# Nanobody replacements against a YqgE/AlgH family protein

The target is a YqgE/AlgH family protein from Actinomycetota, possibly a single domain of it.

Target sequence: MGDRNFRRSVILMIEHSRSGAIGLVLNQATKTTTQELFPEWSSRTNSIPEVFVGGPVEPNSCLALGRFIGETSEPHHFIFSNVGIIDLGSGPDMLPESLTEMKIFSGYSGWSPMQLDSELAADAWFVVEADPFDVFSSNHHELWSLVLRRQKGPMAWLANYPEDPKLN

Starting nanobody, numbered sequentially rather than by an antibody scheme: QVQLVETGGGLVQAGGSLRLSCATSGFTFSEYAMGWYRQAPGKERELVASIDTGGSTNYADSVKGRFTISRDNAKNTISLEMNSLKPDDTAVYYCNIRLPLGMVSLNWGQGTQVTVSS

In silico complex, binder last:
């Protein structure tokens, strides 16, 4: 499950500070479903039934992101725009009606202090602006190329590489 | 391999008391916040009490003033003192690690049954 390399991975950074960084790989689905691990949660939203591998840290733990439509004063910890962290330890009855999409991850990706900064300086990553639609896309197999096509020039060209799942 | 073993449950009459204990292994206990949870028949698992690494505690309203969570870093254990028990406290009680970012550890133990009769 967690044996894929970072090639063609799309990572959402949820924290990047002097203490290090935390990110979630958005496009590594597993065969495990929300119904299997958290059956209570699938009744609120079910557009993304798969559990995703967020990274190798804490692989026996799960966290969830949610998309909230409407009021910006929701009590959840927002990461960007209308995307926030859902407390999986609470029951789904505690969630507001504004929750419209939910995605569950096993584990997360971690960087030590300045490690991500060094990798960025070495051009190890393509950096793009975060978009809620990328986080909750049902088309995770094509996500890497879709994100790159929003970049102009050579990046859009790379999105059509033969190993891209969309060619199947 | 995180292991969590709950003990101390049993049958008790309303108004009675129980003390639950949770033995932990497989992780550095002193570095993690801990919680006690319960799940009644037909209901979702709920957080009952939590204790952070500095010893600060929080309680669900339904148990505030009746339950006390404590930790012993030397023994890698947490405890839940339950007083003035009510039939509504009947549930399987679980301990678990509390992780940041709203994460839930999937390393649940078997729990310990508490049954409060009137």
């Amino acid at each position: 499950m967690g044996d894929r390399n970072f090639r063609r991975s799309v990572i959402l950074m949820i924290e990047h500070s002097r203490s290090g960084a935390i990110g979630l790989v958005l496009n590594q689905a597993t065969k495990t479903t929300t119904q299997e691990l958290f059956p209570e949660w699938s009744s609120r939203t079910n557009s993304i039934p798969e559990v995703f591998v967020g990274g190798p840290v804490e692989p026996n733990s799960c966290l969830a992101l949610g998309r909230f439509i409407g009021e910006t004063s929701e009590p959840h910890h927002f990461i960007f725009s209308n995307v926030g962290i859902i407390d999986l330890g609470s029951g789904p009855d505690m969630l507001p009606e504004s929750l419209t999409e939910m995605k569950i991850f096993s584990g997360y990706s971690g960087w030590s202090p300045m490690q991500l900064d060094s990798e960025l300086a070495a051009d190890a990553w393509f950096v793009v602006e975060a978009d809620p639609f990328d986080v909750f896309s049902s088309n995770h197999h094509e996500l890497w190329s879709l994100v790159l096509r929003r970049q102009k020039g050579p990046m859009a060209w790379l999105a059509n590489y033969p190993e891209d799942p969309k060619l199947n | 391999q995180v292991q969590l073993v709950e003990t101390g449950g049993g049958l008790v009459q309303a108004g009675g008391s129980l003390r639950l204990s949770c033995a932990t292994s497989g992780f550095t206990f002193s570095e993690y916040a801990m919680g006690w949870y319960r799940q009644a028949p037909g209901k979702e698992r709920e957080l009952v009490a939590s204790i952070d690494t500095g010893g600060s505690t929080n309680y669900a309203d339904s148990v505030k003033g009746r339950f006390t969570i404590s930790r012993d870093n030397a023994k890698n254990t947490i405890s839940l003192e339950m007083n003035s028990l009510k039939p509504d406290d009947t549930a399987v009680y679980y301990c678990n690690i509390r992780l940041p970012l709203g994460m839930v550890s999937l390393n649940w133990g078997q729990g310990t049954q508490v049954t409060v009769s009137s």

Every structure here, and every gain, loss or tie, is a computational estimate rather than a measurement.

## L to P at position 106

The binder's L106, in CDR3, rests against target F38, N60 and C62 and forms a backbone hydrogen bond with N60. How does proline fare here?

Result: The candidate scores below the starting design. P106 touches target L37 and F38 but loses the bond to N60. Proline has no backbone NH to donate, which probably contributes.

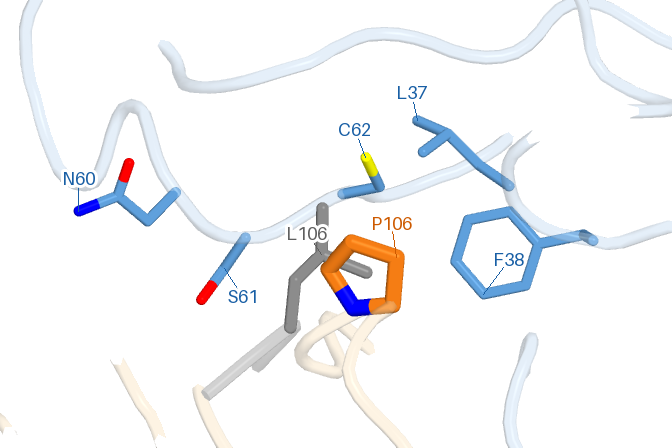
L to P at position 106 near target F38, N60 and C62, with the old side chain gray, the new one orange and target residues blue. These views use one predicted model apiece and draw its polar contacts as dashes; the text goes by what most predictions agree on, which may be fewer bonds.

## S to G at position 105, L to P at position 106

The binder's S105 only grazes target N60 and S61. What happens when glycine there accompanies proline in place of L106?

Result: Computed binding goes down. G105 keeps the light contact, while P106 lies against target N60 without the backbone bond, again a likely cost.

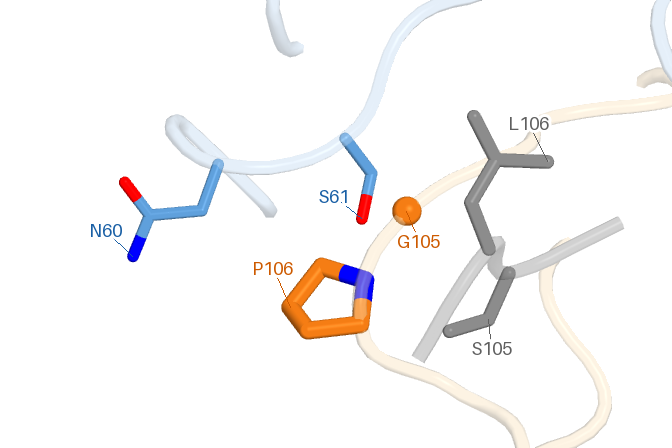
Replacements at positions 105 and 106 beside target N60 and S61, with the old binder overlaid on the new pose.

## M to I at position 103, S to Y at position 105

The binder's M103 nestles against target S61, C62, L63 and Y108, while S105 makes little contact. Does a branched residue paired with an aromatic one help?

Result: This candidate comes out far behind in the prediction, with no reliable pose. Either replacement could be responsible.

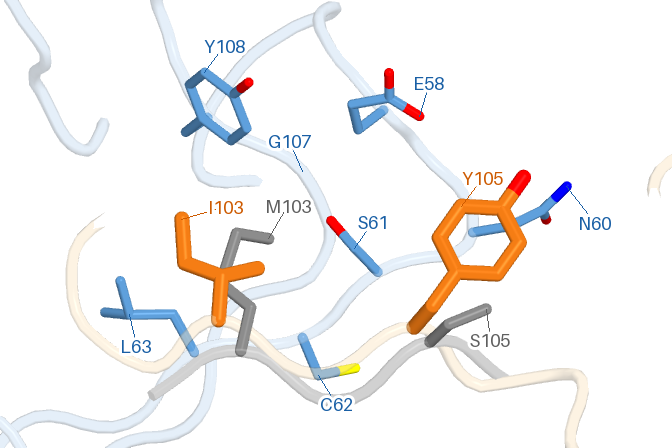
Replacements at positions 103 and 105 near target N60, S61, C62, L63 and Y108.

## L to I at position 99, L to K at position 101

In CDR3, L99 brushes target E58 and S61, and L101 sits against target I14, I22 and I85. What do isoleucine and lysine do here?

Result: The pair is predicted to be very harmful, and the binder's placement becomes uncertain. A charge among three isoleucines is a plausible cause, though the replacements are not separated.

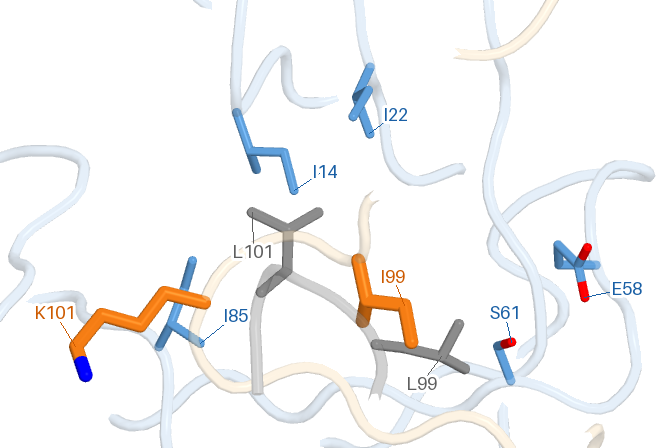
Replacements at positions 99 and 101 with target I14, I22, E58, S61 and I85.

## L to N at position 101, N to S at position 107

The binder's L101 occupies that hydrophobic patch, and its N107 scarcely reaches target N60. How do two small polar residues compare?

Result: The candidate is predicted to bind much worse and has no dependable pose. Asparagine may suit the greasy patch poorly, but serine could also contribute.

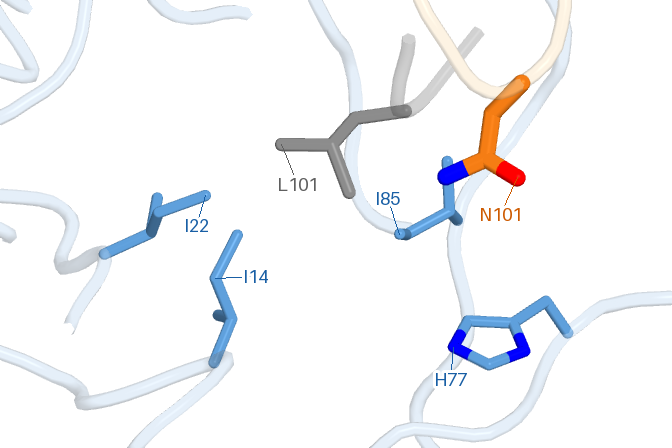
L to N at position 101, overlaid on the earlier pose, near target I14, I22, H77 and I85.

## S to G at position 105

Here the binder's S105, lightly touching target N60 and S61, changes alone. Does its side chain matter?

Result: Computed binding drops sharply, and no convincing pose emerges. The sparse contacts do not explain this. Serine may support the loop's shape, which could also be why glycine costs less beside a rigid P106.

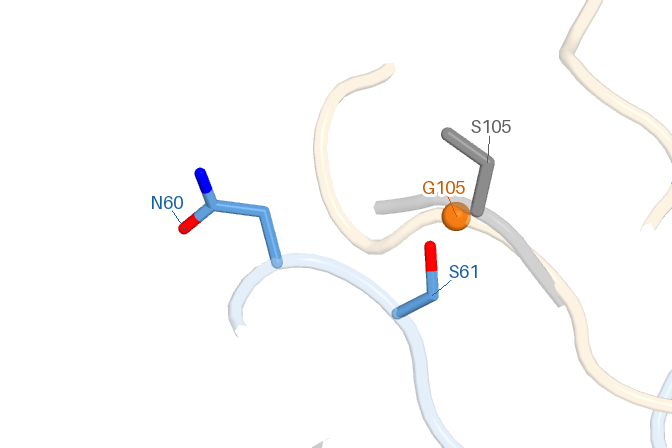
S to G at position 105 beside target N60 and S61.

## L to V at position 101

Valine is hydrophobic like the binder's L101, but shorter. How does it serve against target I14, I22 and I85?

Result: It scores far below the starting design, without a trustworthy pose. Hydrophobicity alone seems insufficient, and the patch probably needs leucine's reach and shape.

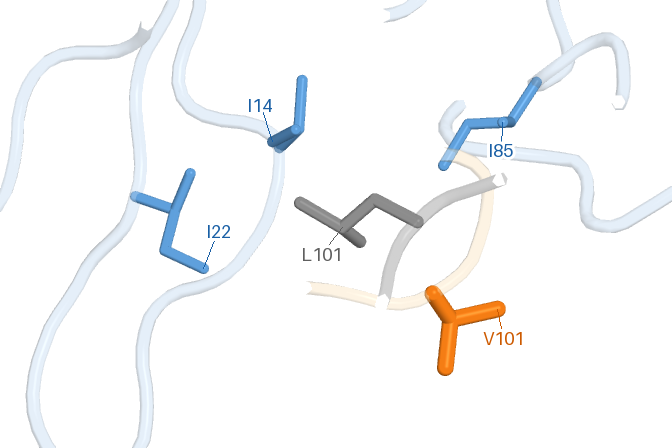
L to V at position 101 with target I14, I22 and I85.

## L to G at position 99

The binder's L99 makes only glancing contact with target E58 and S61. What follows from removing its side chain?

Result: The candidate comes out ahead in the prediction and becomes the best design so far. G99 has no lasting target contact, but binder Y32 now presses against target E58, and framework Y37 hydrogen-bonds to target D87. Binder G102 loses its backbone bond to target L88. Glycine may let the loop settle differently.

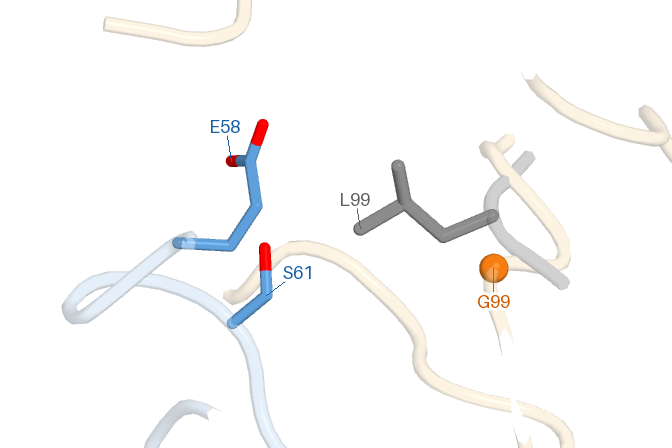
L to G at position 99 near target E58 and S61.

## R to H at position 98

In the best design so far, which carries G99, the CDR3 residue R98 forms a salt bridge with target D87. What is histidine's effect?

Result: Computed binding is about level, and R98 stays. H98 makes no stable contact and the pose shifts. Binder Y32 and Y37 lose their bonds to target E58 and D87, while binder V2, F27 and Y32 gain contacts with target N60, which may compensate.

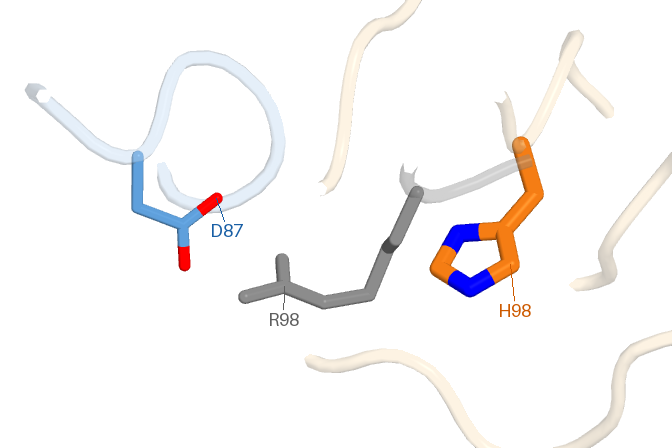
R to H at position 98 with target D87.

## S to Y at position 105

The binder's S105 still skims target N60 and S61. How does tyrosine do by itself?

Result: It is predicted to be very harmful, leaving the pose unresolved. The ring may disturb the loop, and this replacement could account for the earlier loss alongside I103.

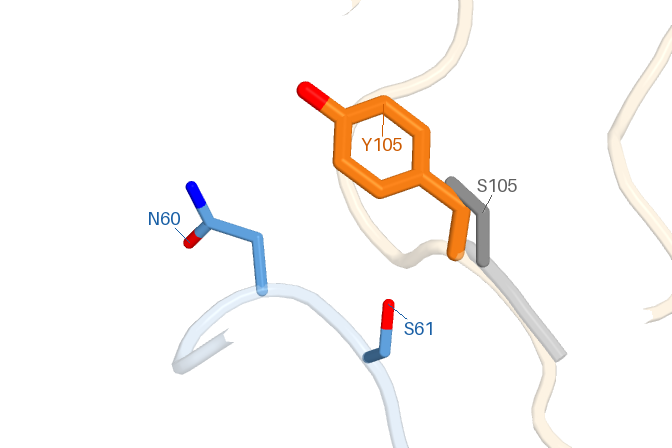
S to Y at position 105 beside target N60 and S61.

## M to L at position 103

The binder's M103 now contacts target E58, S61, C62, L63, G107 and Y108. Is leucine better or worse?

Result: Computed binding goes up, and L103 joins G99 in the best design so far. It keeps these contacts except G107, and binder Y32 gains a hydrogen bond to target Y108. The less flexible leucine may fill the site more snugly.

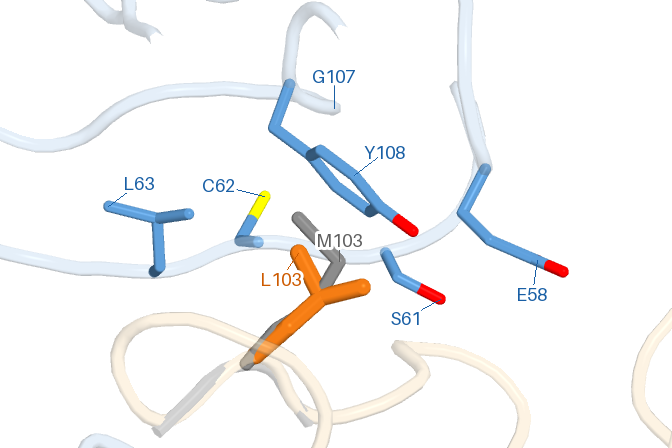
M to L at position 103 among target E58, S61, C62, L63 and Y108.

## L to Y at position 101, V to H at position 104

The binder's L101 now lies against target I14, L24, L63 and I85. Its V104 touches target L88 and shares a backbone hydrogen bond with target C62. What do two rings bring?

Result: The candidate falls far behind in the prediction, with no credible pose. Tyrosine may overfill a site suited to leucine, although histidine's share is unknown.

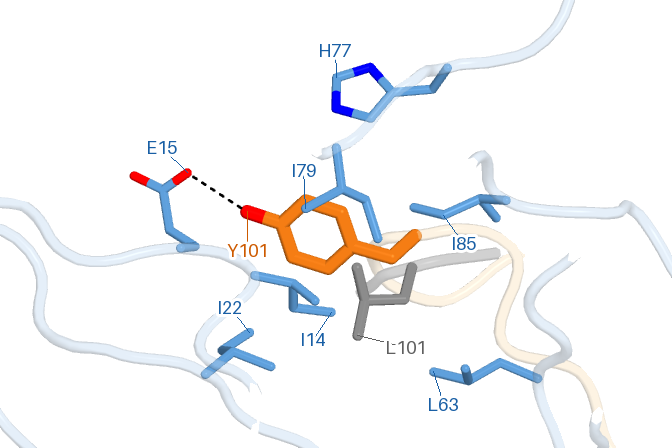
L to Y at position 101 near target I14, I22, L63 and I85.

## F to Y at position 27, G to Y at position 102

F27 in CDR1 hardly meets target E58, and G102 in CDR3 just reaches target C62, L63 and I85. How does tyrosine at both positions compare?

Result: The candidate is predicted to bind better, and both replacements carry forward. Y102 lies against target I85 and D87, Y27 has no persistent contact, and binder V104 leaves target L88. The added surface at position 102 is a plausible reason, but neither replacement is tested alone.

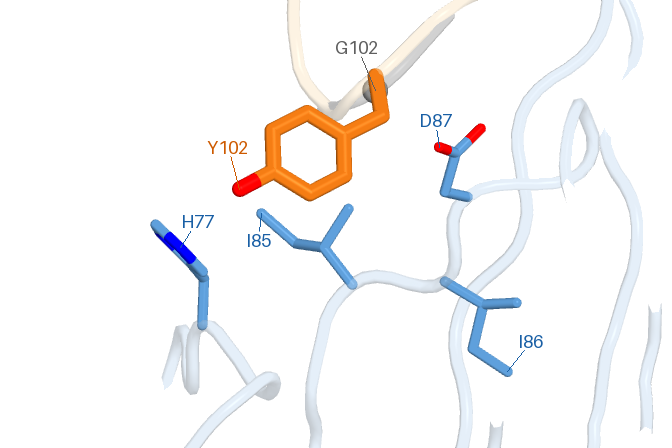
G to Y at position 102 near target H77, I85, I86 and D87.

## Y to W at position 32

Y32 in CDR1 leans on target E58 and hydrogen-bonds to both E58 and target Y108. What does a larger ring do?

Result: It scores far below the best design so far. W32 touches both residues but bonds to neither, suggesting that tyrosine's hydroxyl matters more than extra surface.

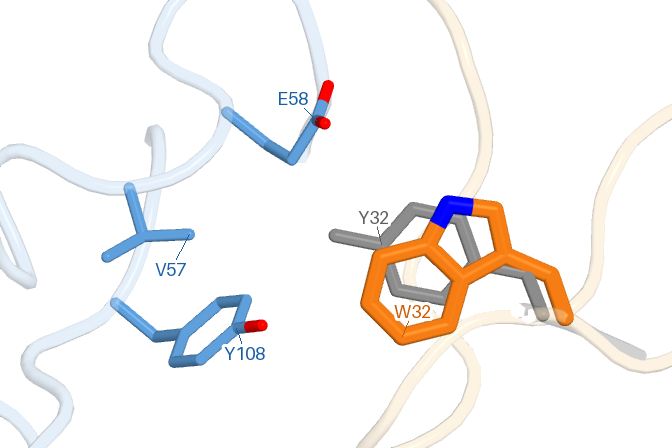
Y to W at position 32 with target V57, E58 and Y108.

## S to Q at position 105, L to R at position 106

The binder's S105 grazes target N60 and S61, while L106 contacts target F38, N60 and C62. How do longer polar side chains fare?

Result: Computed binding goes down steeply. Q105 remains in light contact, and R106 keeps the backbone bond to target N60 but trades F38 for L37. Binder Y32 and Y37 lose their bonds to target Y108 and D87. Either replacement may unsettle the wider interface.

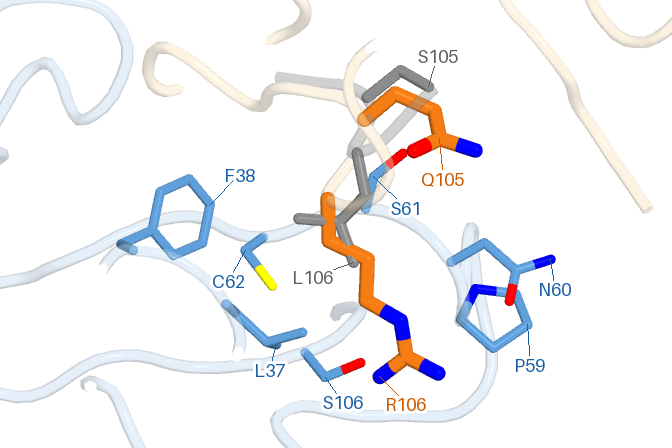
Replacements at positions 105 and 106 near target L37, F38, N60, S61 and C62.

## S to F at position 105

Phenylalanine puts a nonpolar ring where the binder's S105 brushes target N60 and S61. What is the effect?

Result: The candidate is predicted to bind far worse and cannot be placed with confidence. Since both smaller and larger residues lose here, serine probably has a structural role.

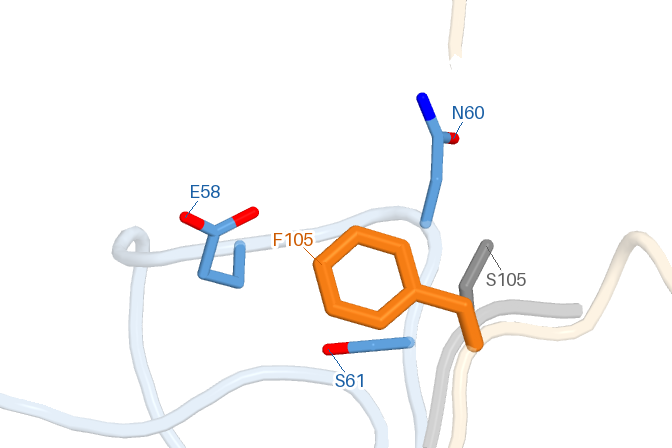
S to F at position 105 near target E58, N60 and S61.

## R to L at position 98

The binder's R98 pairs with target D87 through a salt bridge. How does an uncharged leucine compare?

Result: It comes out behind in the prediction, and L98 holds no regular target contact. The lost bridge is the likely cost. Histidine also gives it up, but in an earlier design and with new contacts that may offset it.

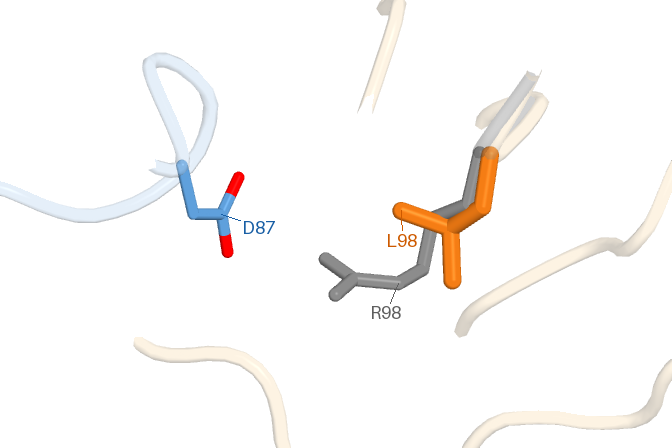
R to L at position 98 with target D87.

## What the predictions favor

The best design overall carries F to Y at position 27, L to G at position 99, G to Y at position 102 and M to L at position 103. It is predicted to bind far better than the start, with a confidently modelled interface.

Its sequence: QVQLVETGGGLVQAGGSLRLSCATSGYTFSEYAMGWYRQAPGKERELVASIDTGGSTNYADSVKGRFTISRDNAKNTISLEMNSLKPDDTAVYYCNIRGPLYLVSLNWGQGTQVTVSS

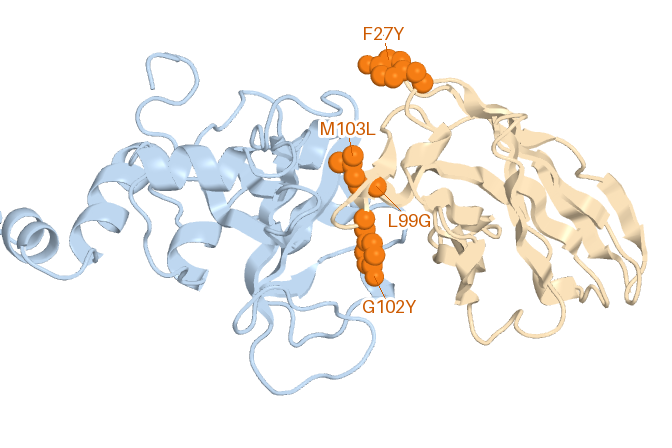
The whole complex, with the target pale blue, the binder pale orange and the changed side chains as orange spheres.

The predictions favor a largely hydrophobic CDR3. Leucine suits position 101 against target I14, L24, L63 and I85, position 103 against target L63 and Y108, and position 106 against target F38. Binder V104 and L106 anchor the loop through backbone bonds to target C62 and N60. Glycine is favored at position 99 and serine at 105, probably for loop shape. Tyrosine at 102 covers target I85 and D87, though its benefit is seen only together with Y27.

Polar contacts surround this core. The binder's Y32 bonds to target E58 and Y108, and its Y37 and R98 engage target D87. Framework E44, R45, L47 and W108, all untested, meet the target stretch from G89 to D93.

The predictions argue against proline at 106, tryptophan at 32, leucine at 98, and every substitute tried for L101 or S105, although several of those appear only in pairs.